User: The target is the BEN domain-containing protein 5-like from Rhipicephalinae: MAPHSGPSKDSLFVKDLLLGIWPKDQLKNRSLQGKRCPRFPDRPAKAPLTPWKVEVMRDCYRRRLQRQGIPETLMPAALKQLNHFVVEKLADLERLAKR

The starting minibinder, of 93 residues, is: EEEIERELEKILEELEEIEKYSNGNSDDISIVFEKAFELIYKIVESGKPSKEIIAIILEIMIPLKEIPKKYNNYSAYYNKNVLQPVRFRFLSD

Predicted complex (target, then binder):
Amino acid sequence: MAPHSGPSKDSLFVKDLLLGIWPKDQLKNRSLQGKRCPRFPDRPAKAPLTPWKVEVMRDCYRRRLQRQGIPETLMPAALKQLNHFVVEKLADLERLAKR
Amino acid sequence: EEEIERELEKILEELEEIEKYSNGNSDDISIVFEKAFELIYKIVESGKPSKEIIAIILEIMIPLKEIPKKYNNYSAYYNKNVLQPVRFRFLSD
């Protein structure tokens, strides 16, 4: 029987990077781009993660994709997945803080 | 520096091979971890590395954090000698 289910290795890699760069306390009430949430428009926009640190994280993920053999022509599309994983982790941390 | 970048990339490759194959050779694993700690320490002492160097260090830190946590003071050693210096010297605002 084939083993495993759970978060992808890419997802775990990004989530580990996020916590390596920022202490967990500094990730509370933060967003990737500082945009207002359309679902809750009367809430103020959250402060964005520091842009140069986001770029370092992006460089790490790019290097991982390169080691996996992702062709450079597909790299921009594959890199967009980083944003998804970051947003997901920030939402997870916000849910845990409300418990 | 280009030589430092090559050494860090070699360490990252060795750590990824250890993680991928899980072959159980503890002496080889210890040698790679000691190389990683020593090089990161030297970079911390030397000043501000390039963003490329910072990226490779962050990637190395992931497997370093996963060293067996059975050693009594490993978490404190990792925090003091790797995590805090990287955050406060390379990633502070």
């Amino acid at each position: 029987m084939a083993p495993h289910s759970g978060p992808s290795k890419d997802s775990l890699f990004v989530k580990d990077l996020l916590l390596g760069i920022w202490p967990k306390d500094q990730l509370k009430n933060r967003s990737l781009q500082g945009k207002r949430c359309p679902r809750f428009p009367d809430r103020p926009a959250k402060a964005p993660l520091t842009p140069w640190k986001v770029e370092v994280m992006r460089d790490c993920y790019r290097r991982r994709l390169q080691r996996q053999g992702i062709p450079e022509t597909l790299m921009p599309a594959a890199l967009k997945q980083l944003n998804h994983f970051v947003v997901e982790k920030l939402a997870d941390l916000e849910r845990l803080a409300k418990r | 520096e280009e030589e430092i970048e090559r050494e860090l990339e070699k360490i990252l490759e060795e750590l990824e091979e250890i993680e991928k194959y899980s072959n159980g050779n503890s002496d080889d694993i210890s040698i790679v971890f000691e190389k990683a700690f020593e090089l990161i320490y030297k970079i911390v002492e030397s000043g501000k590395p390039s963003k490329e160097i910072i990226a490779i260090i962050l990637e190395i830190m992931i497997p370093l954090k996963e060293i067996p946590k059975k050693y009594n003071n490993y978490s404190a050693y990792y925090n003091k000698n790797v995590l805090q210096p990287v955050r406060f010297r390379f990633l502070s605002d």

Where do they meet?

Expert: At a mostly helical site, where the target's nonpolar F13, L17, I21, W52, V56 and C60 lie among charged D16, K53, D59, R63 and R67. All structures and binding outcomes here are computed predictions, not measurements. Each mutant is built on and compared with the reference, the best design so far, and its substitutions carry forward only if it does better.

User: Does R87Y/F90Y reduce the binder's hold?

Expert: Yes, the predicted hold is greatly reduced. In the reference, binder R87 hydrogen-bonds to the backbone of target L19 and G20 and rests on P23, while binder F90 grazes target W52. Tyrosine probably cannot reproduce arginine's bonds, but the mutant has no reliable placement to confirm this.

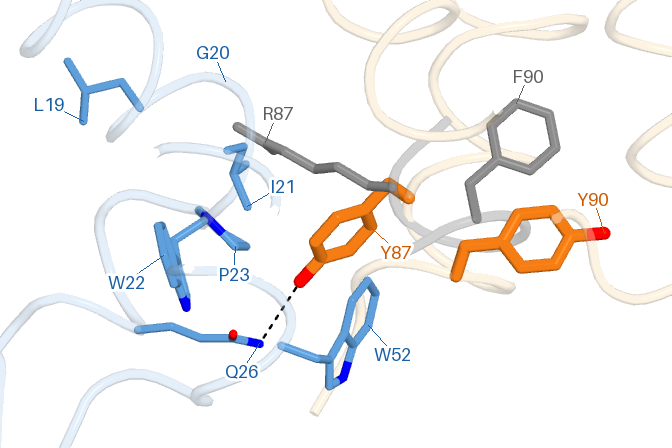
R87Y/F90Y near target L19, G20, P23 and W52, with old side chains gray, new ones orange and target residues blue. Dashes in these pictures mark polar contacts in a single prediction; only those that persist from model to model count as bonds in the text.

User: With N25D/A55V, is binding tightened or loosened?

Expert: Seemingly neither, in the model, so the reference stays. Loop position 25 has no lasting contact either way. On helix 3, alanine only brushes target V56 and C60, whereas valine sits against D59 and C60. Binder I56 loses target R63, perhaps offsetting that gain.

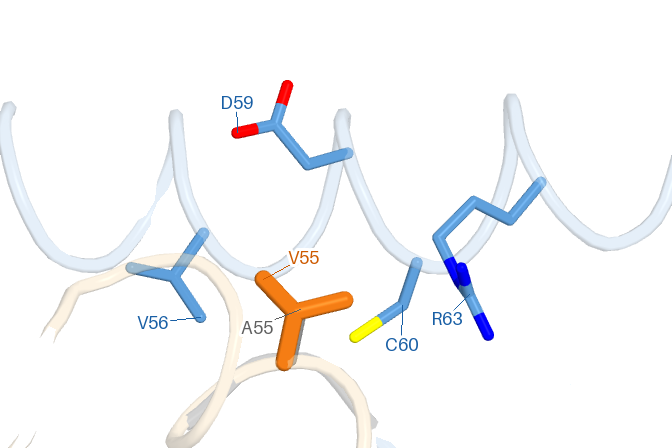
A55V near target V56, D59, C60 and R63.

User: Would K51S/R87E be a stronger or weaker candidate?

Expert: Much weaker, by prediction, with no dependable bound structure. Binder K51 only skims target W52 and V56, so suspicion falls on R87E: glutamate cannot donate arginine's hydrogen bonds to backbone carbonyls.

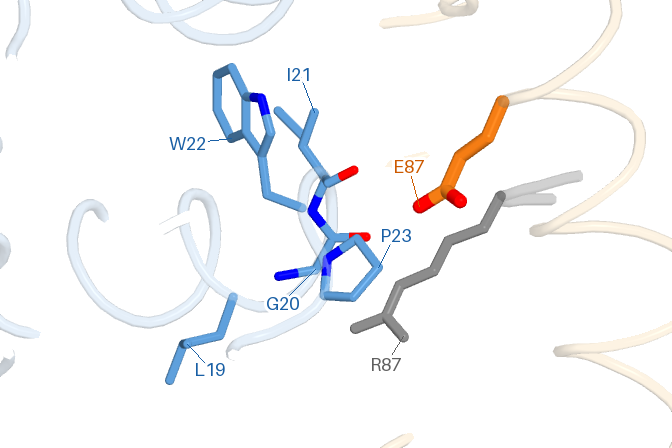
R87E near target L19, G20 and P23.

User: Briefly: I62H/L91I and binding?

Expert: Predicted binding is badly impaired, and the placement is uncertain. In the reference, binder I62 nestles against target F13, D16 and L17. Binder L91, in the tail, lies on target I21 and W52, its backbone bonding to K53. Polar histidine or reshaped isoleucine could spoil these fits.

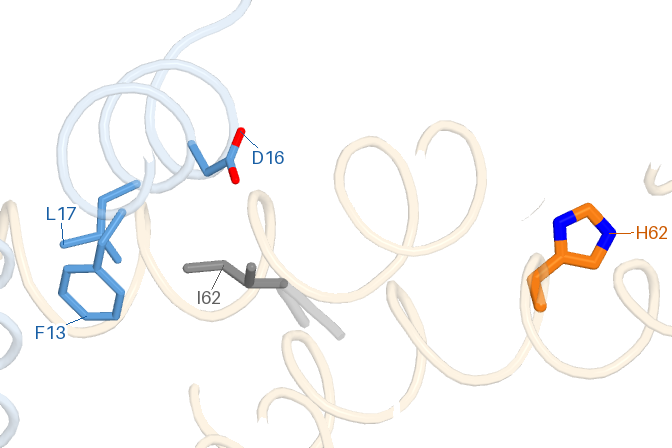
I62H, overlaid on the reference pose, near target F13, D16 and L17.

User: How does I62V/L91V affect the bound state?

Expert: The modelled complex is strongly destabilised and its geometry unclear. Both valines are hydrophobic but shorter than what they replace, suggesting that reach or shape matters in at least one position.

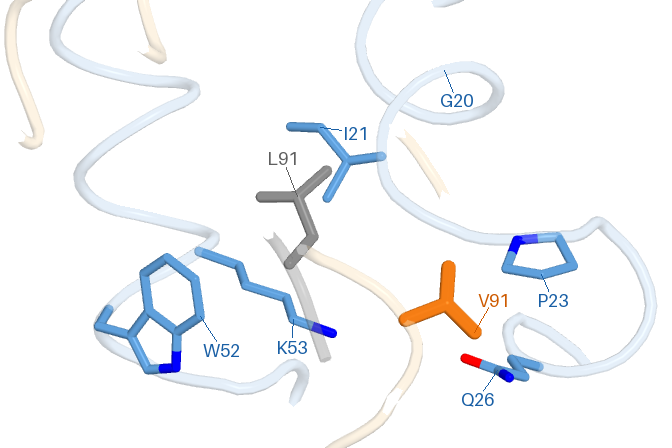
L91V, overlaid on the reference pose, near target I21, W52 and K53.

User: Would you expect K65H/L91V to help engagement?

Expert: No, it is expected to hinder it severely, leaving no convincing arrangement. Histidine, short and mostly neutral, probably forfeits binder K65's salt bridge to target D16, and valine may fall short of target I21 and W52.

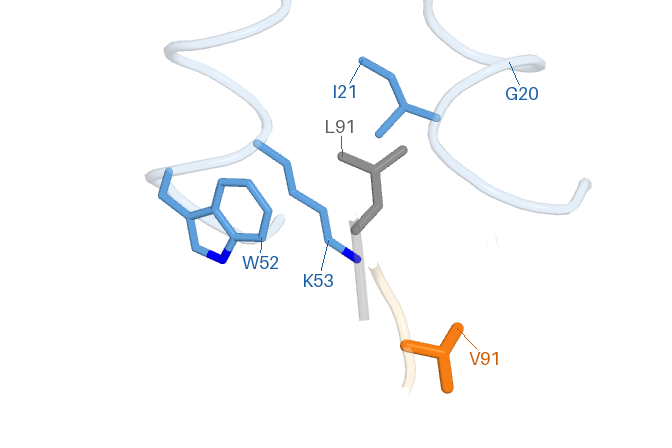
L91V, overlaid on the reference pose, near target G20, I21, W52 and K53.

User: Does E66L/D93N reduce the hold?

Expert: Yes, the predicted hold is reduced. Binder E66 has no regular partner, but D93 hydrogen-bonds to target T50 and pairs with K53. Neutral asparagine would give up that salt bridge, a plausible cause, though the mutant cannot be placed reliably.

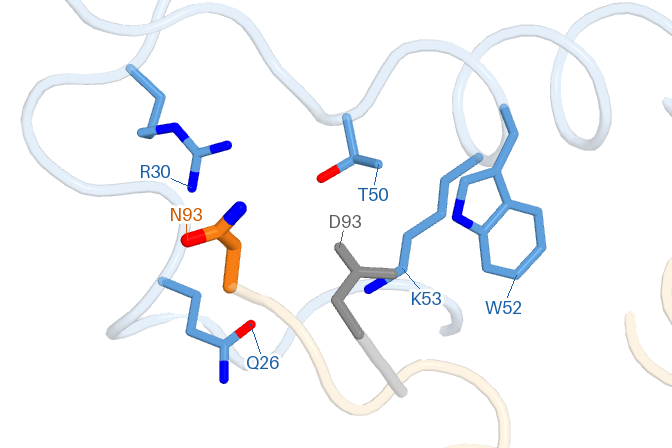
D93N, overlaid on the reference pose, near target T50 and K53.

User: With I62A/D93T, is binding tightened or loosened?

Expert: Greatly loosened, by the look of the model, with no settled fit. Alanine removes most of the bulk facing target F13 and L17, and threonine removes the charge facing target K53. Either could be responsible.

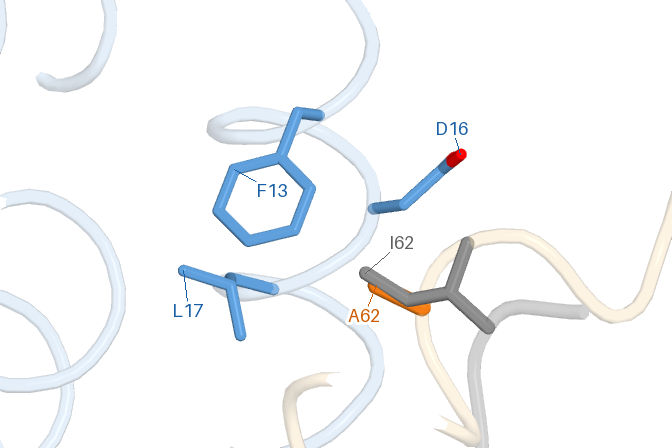
I62A near target F13, D16 and L17.

User: Would E13S/A55V be stronger or weaker?

Expert: Stronger, by prediction, and it becomes the reference. Valine turns alanine's glancing contact into packing against target V56, D59 and C60, although binder I56 again loses target R63. Position 13 has no steady contact before or after. Since A55V brings no gain alongside N25D, the accompanying substitution appears to matter too.

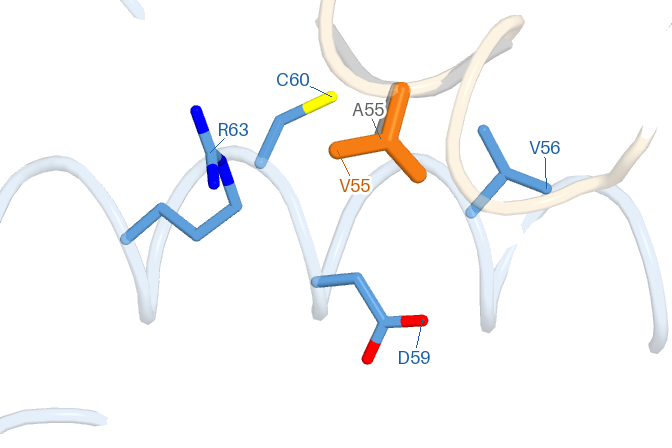
A55V near target V56, D59, C60 and R63.

User: Briefly: K51Y/S92P and binding?

Expert: Predicted binding improves, making this the reference. Binder K51, by now touching target V56 and salt-bridging D59, gives way to a tyrosine that lies against both and hydrogen-bonds to D59 and the target's E55 backbone. Proline rests on target W52, which serine only grazes, and may stiffen the tail. Elsewhere, binder L12 gains target R67, while binder V55 loses target V56.

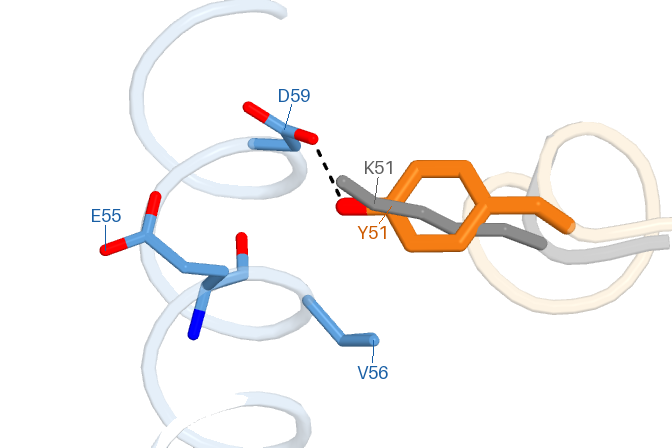
K51Y near target E55, V56 and D59.

User: What does E59Q/E66M do to the bound state?

Expert: It is heavily destabilised in the model, with no trustworthy placement. Binder E59 lies against target C60 and R63 and forms salt bridges with R63 and R67. Losing its charge probably outweighs any relief from removing binder E66 beside the similarly negative target D16.

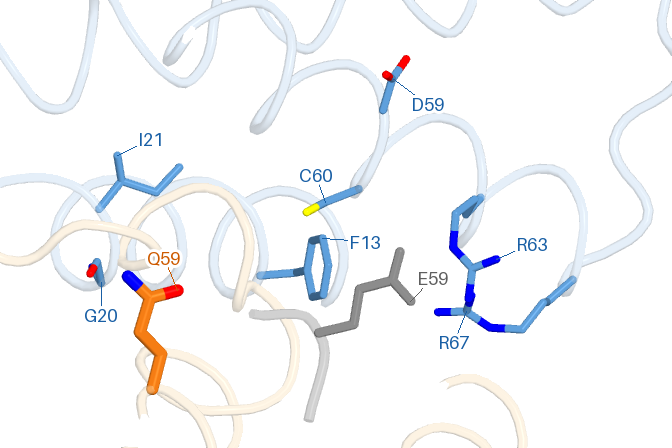
E59Q, overlaid on the reference pose, near target C60, R63 and R67.

User: Should Y51K/L91Q help engagement?

Expert: No, it is predicted to hinder it greatly. Lysine regains the salt bridge to target D59 but loses tyrosine's hydrogen bonds. Glutamine abandons leucine's packing against target I21, W52 and V56 and the backbone bond to K53. Binder F90 takes up some of that surface, apparently without compensating.

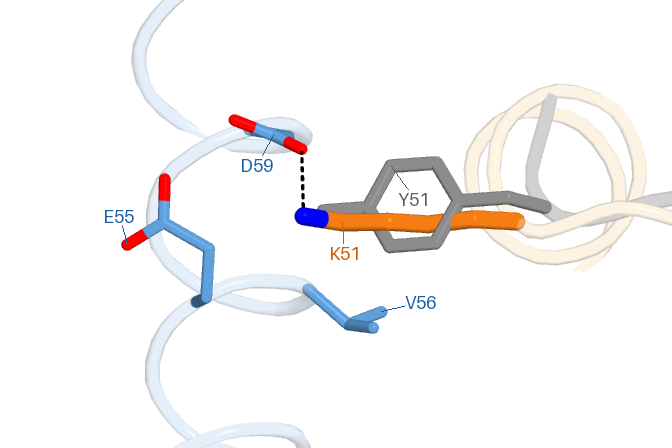
Y51K near target E55, V56 and D59.

User: Does S22N/V55I reduce the hold?

Expert: No, the predicted hold is about the same, and the reference stays. Position 22 has no lasting contact. Isoleucine keeps target C60 and trades D59 for V56 and R63. Binder L58 gains target L17, but binder Y51 loses its bond to the target's E55 backbone, so the changes may cancel.

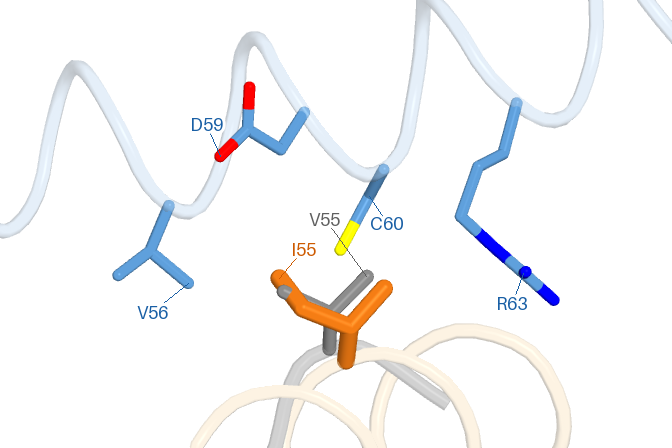
V55I near target V56, D59, C60 and R63.

User: With R87L/L91I, is binding tightened or loosened?

Expert: Much loosened, in the model. Leucine 87 loses arginine's bond to the target's L19 backbone and its packing on W22 and P23, and binder L83 leaves target G20. Isoleucine 91 retains target W52 and K53 but loses I21 and V56. New links from binder D93 to target R30 and T50 seem insufficient.

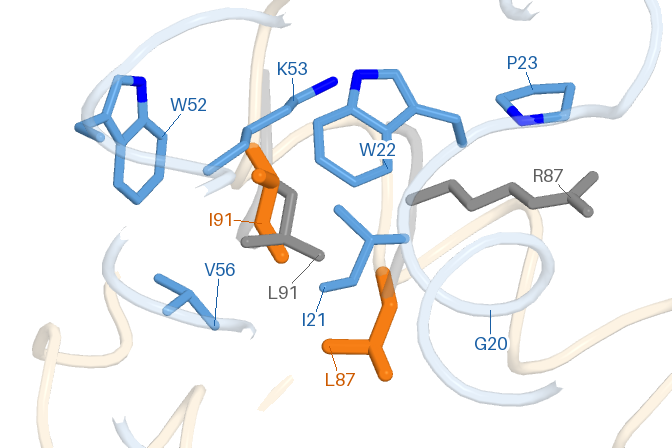
R87L/L91I near target I21, W22, P23, W52 and V56.

User: Would S22N/K69R be stronger or weaker?

Expert: Stronger, the prediction suggests, so it becomes the reference. Neither loop position touches the target steadily, before or after. Binder P92 gains a backbone hydrogen bond to target K53, but the contacts do not explain how the substitutions help.

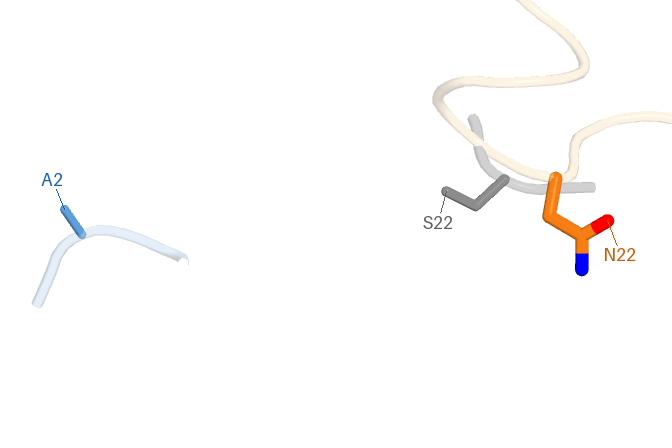
S22N with target A2.

User: Briefly: E59Q/N81K and binding?

Expert: Computed binding is sharply impaired. Glutamine still lies against target C60 and R63, but a hydrogen bond to R67 replaces the salt bridges. Position 81 stays without a partner. Among other shifts, target R63 pairs with binder E52 instead of E9, and binder P92 loses its backbone bond.

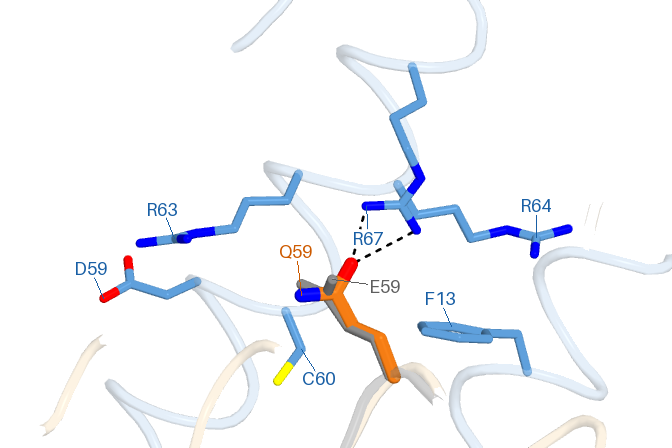
E59Q near target C60, R63 and R67.

User: How does K48G/E59Q affect the bound state?

Expert: The predicted complex is greatly destabilised. Loop position 48 makes no steady contact either way, while glutamine again keeps the packing and loses the salt bridges. E59Q fares badly with each companion, which points to the missing charge.

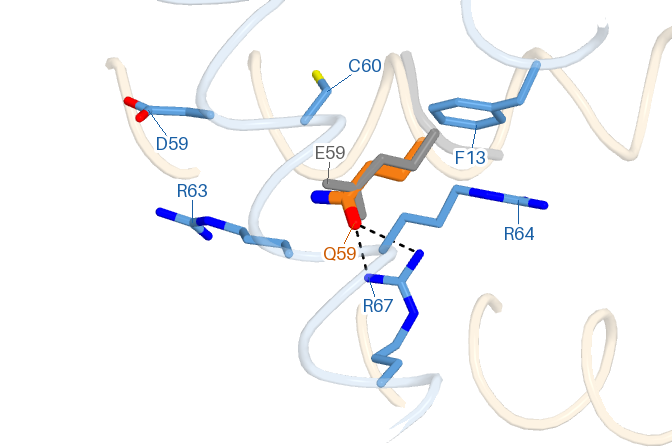
E59Q near target F13, C60, R63 and R67.

User: Would you expect E66M/D93N to help engagement?

Expert: No, it is expected to hinder it greatly. Methionine removes a like charge near target D16, scarcely touching it. Asparagine hydrogen-bonds to target K53, where aspartate now only brushes Q26 and K53. These contacts do not explain the loss.

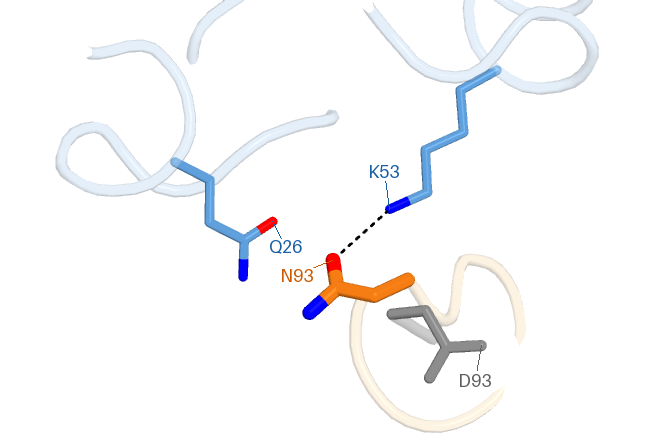
D93N near target Q26 and K53.

User: Which design is best overall?

Expert: The one carrying E13S/S22N/K51Y/A55V/K69R/S92P, with a confidently modelled interface and far better predicted binding than the start: EEEIERELEKILSELEEIEKYNNGNSDDISIVFEKAFELIYKIVESGKPSYEIIVIILEIMIPLKEIPRKYNNYSAYYNKNVLQPVRFRFLPD

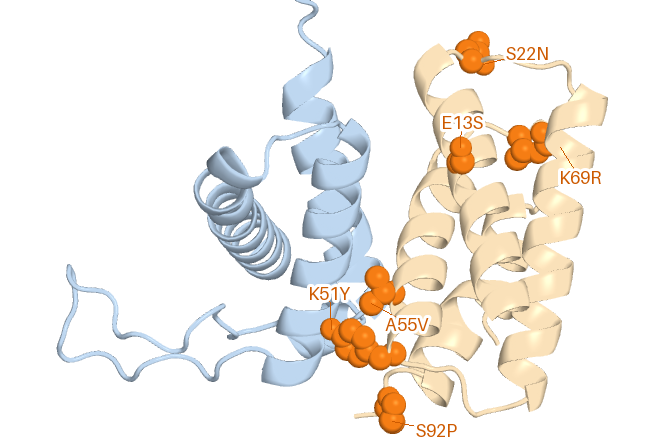
The final complex, with the target pale blue, the binder pale orange and side chains that differ from the start as orange spheres.

User: What does this target want from a binder?

Expert: The predictions favor a nonpolar face on binder helix 3, with V55 on target D59 and C60, L58 on target I21 and C60, and I62 on target F13 and L17. Beside it, tyrosine 51 both packs and hydrogen-bonds at target D59. Complementary charges surround this face: binder E9, E16 and especially E59 meet target R63 and R67, and binder K65 meets target D16.

They also favor arginine at binder 87, donating hydrogen bonds to the target backbone, and leucine at 91, followed by proline, against target I21, W52 and K53.

Because substitutions come in pairs, individual roles are inferred. Still, the predictions argue against neutralising binder E59, replacing R87, shrinking I62 or making it polar, exchanging L91 even for similar side chains, or removing the E66 and D93 charges together.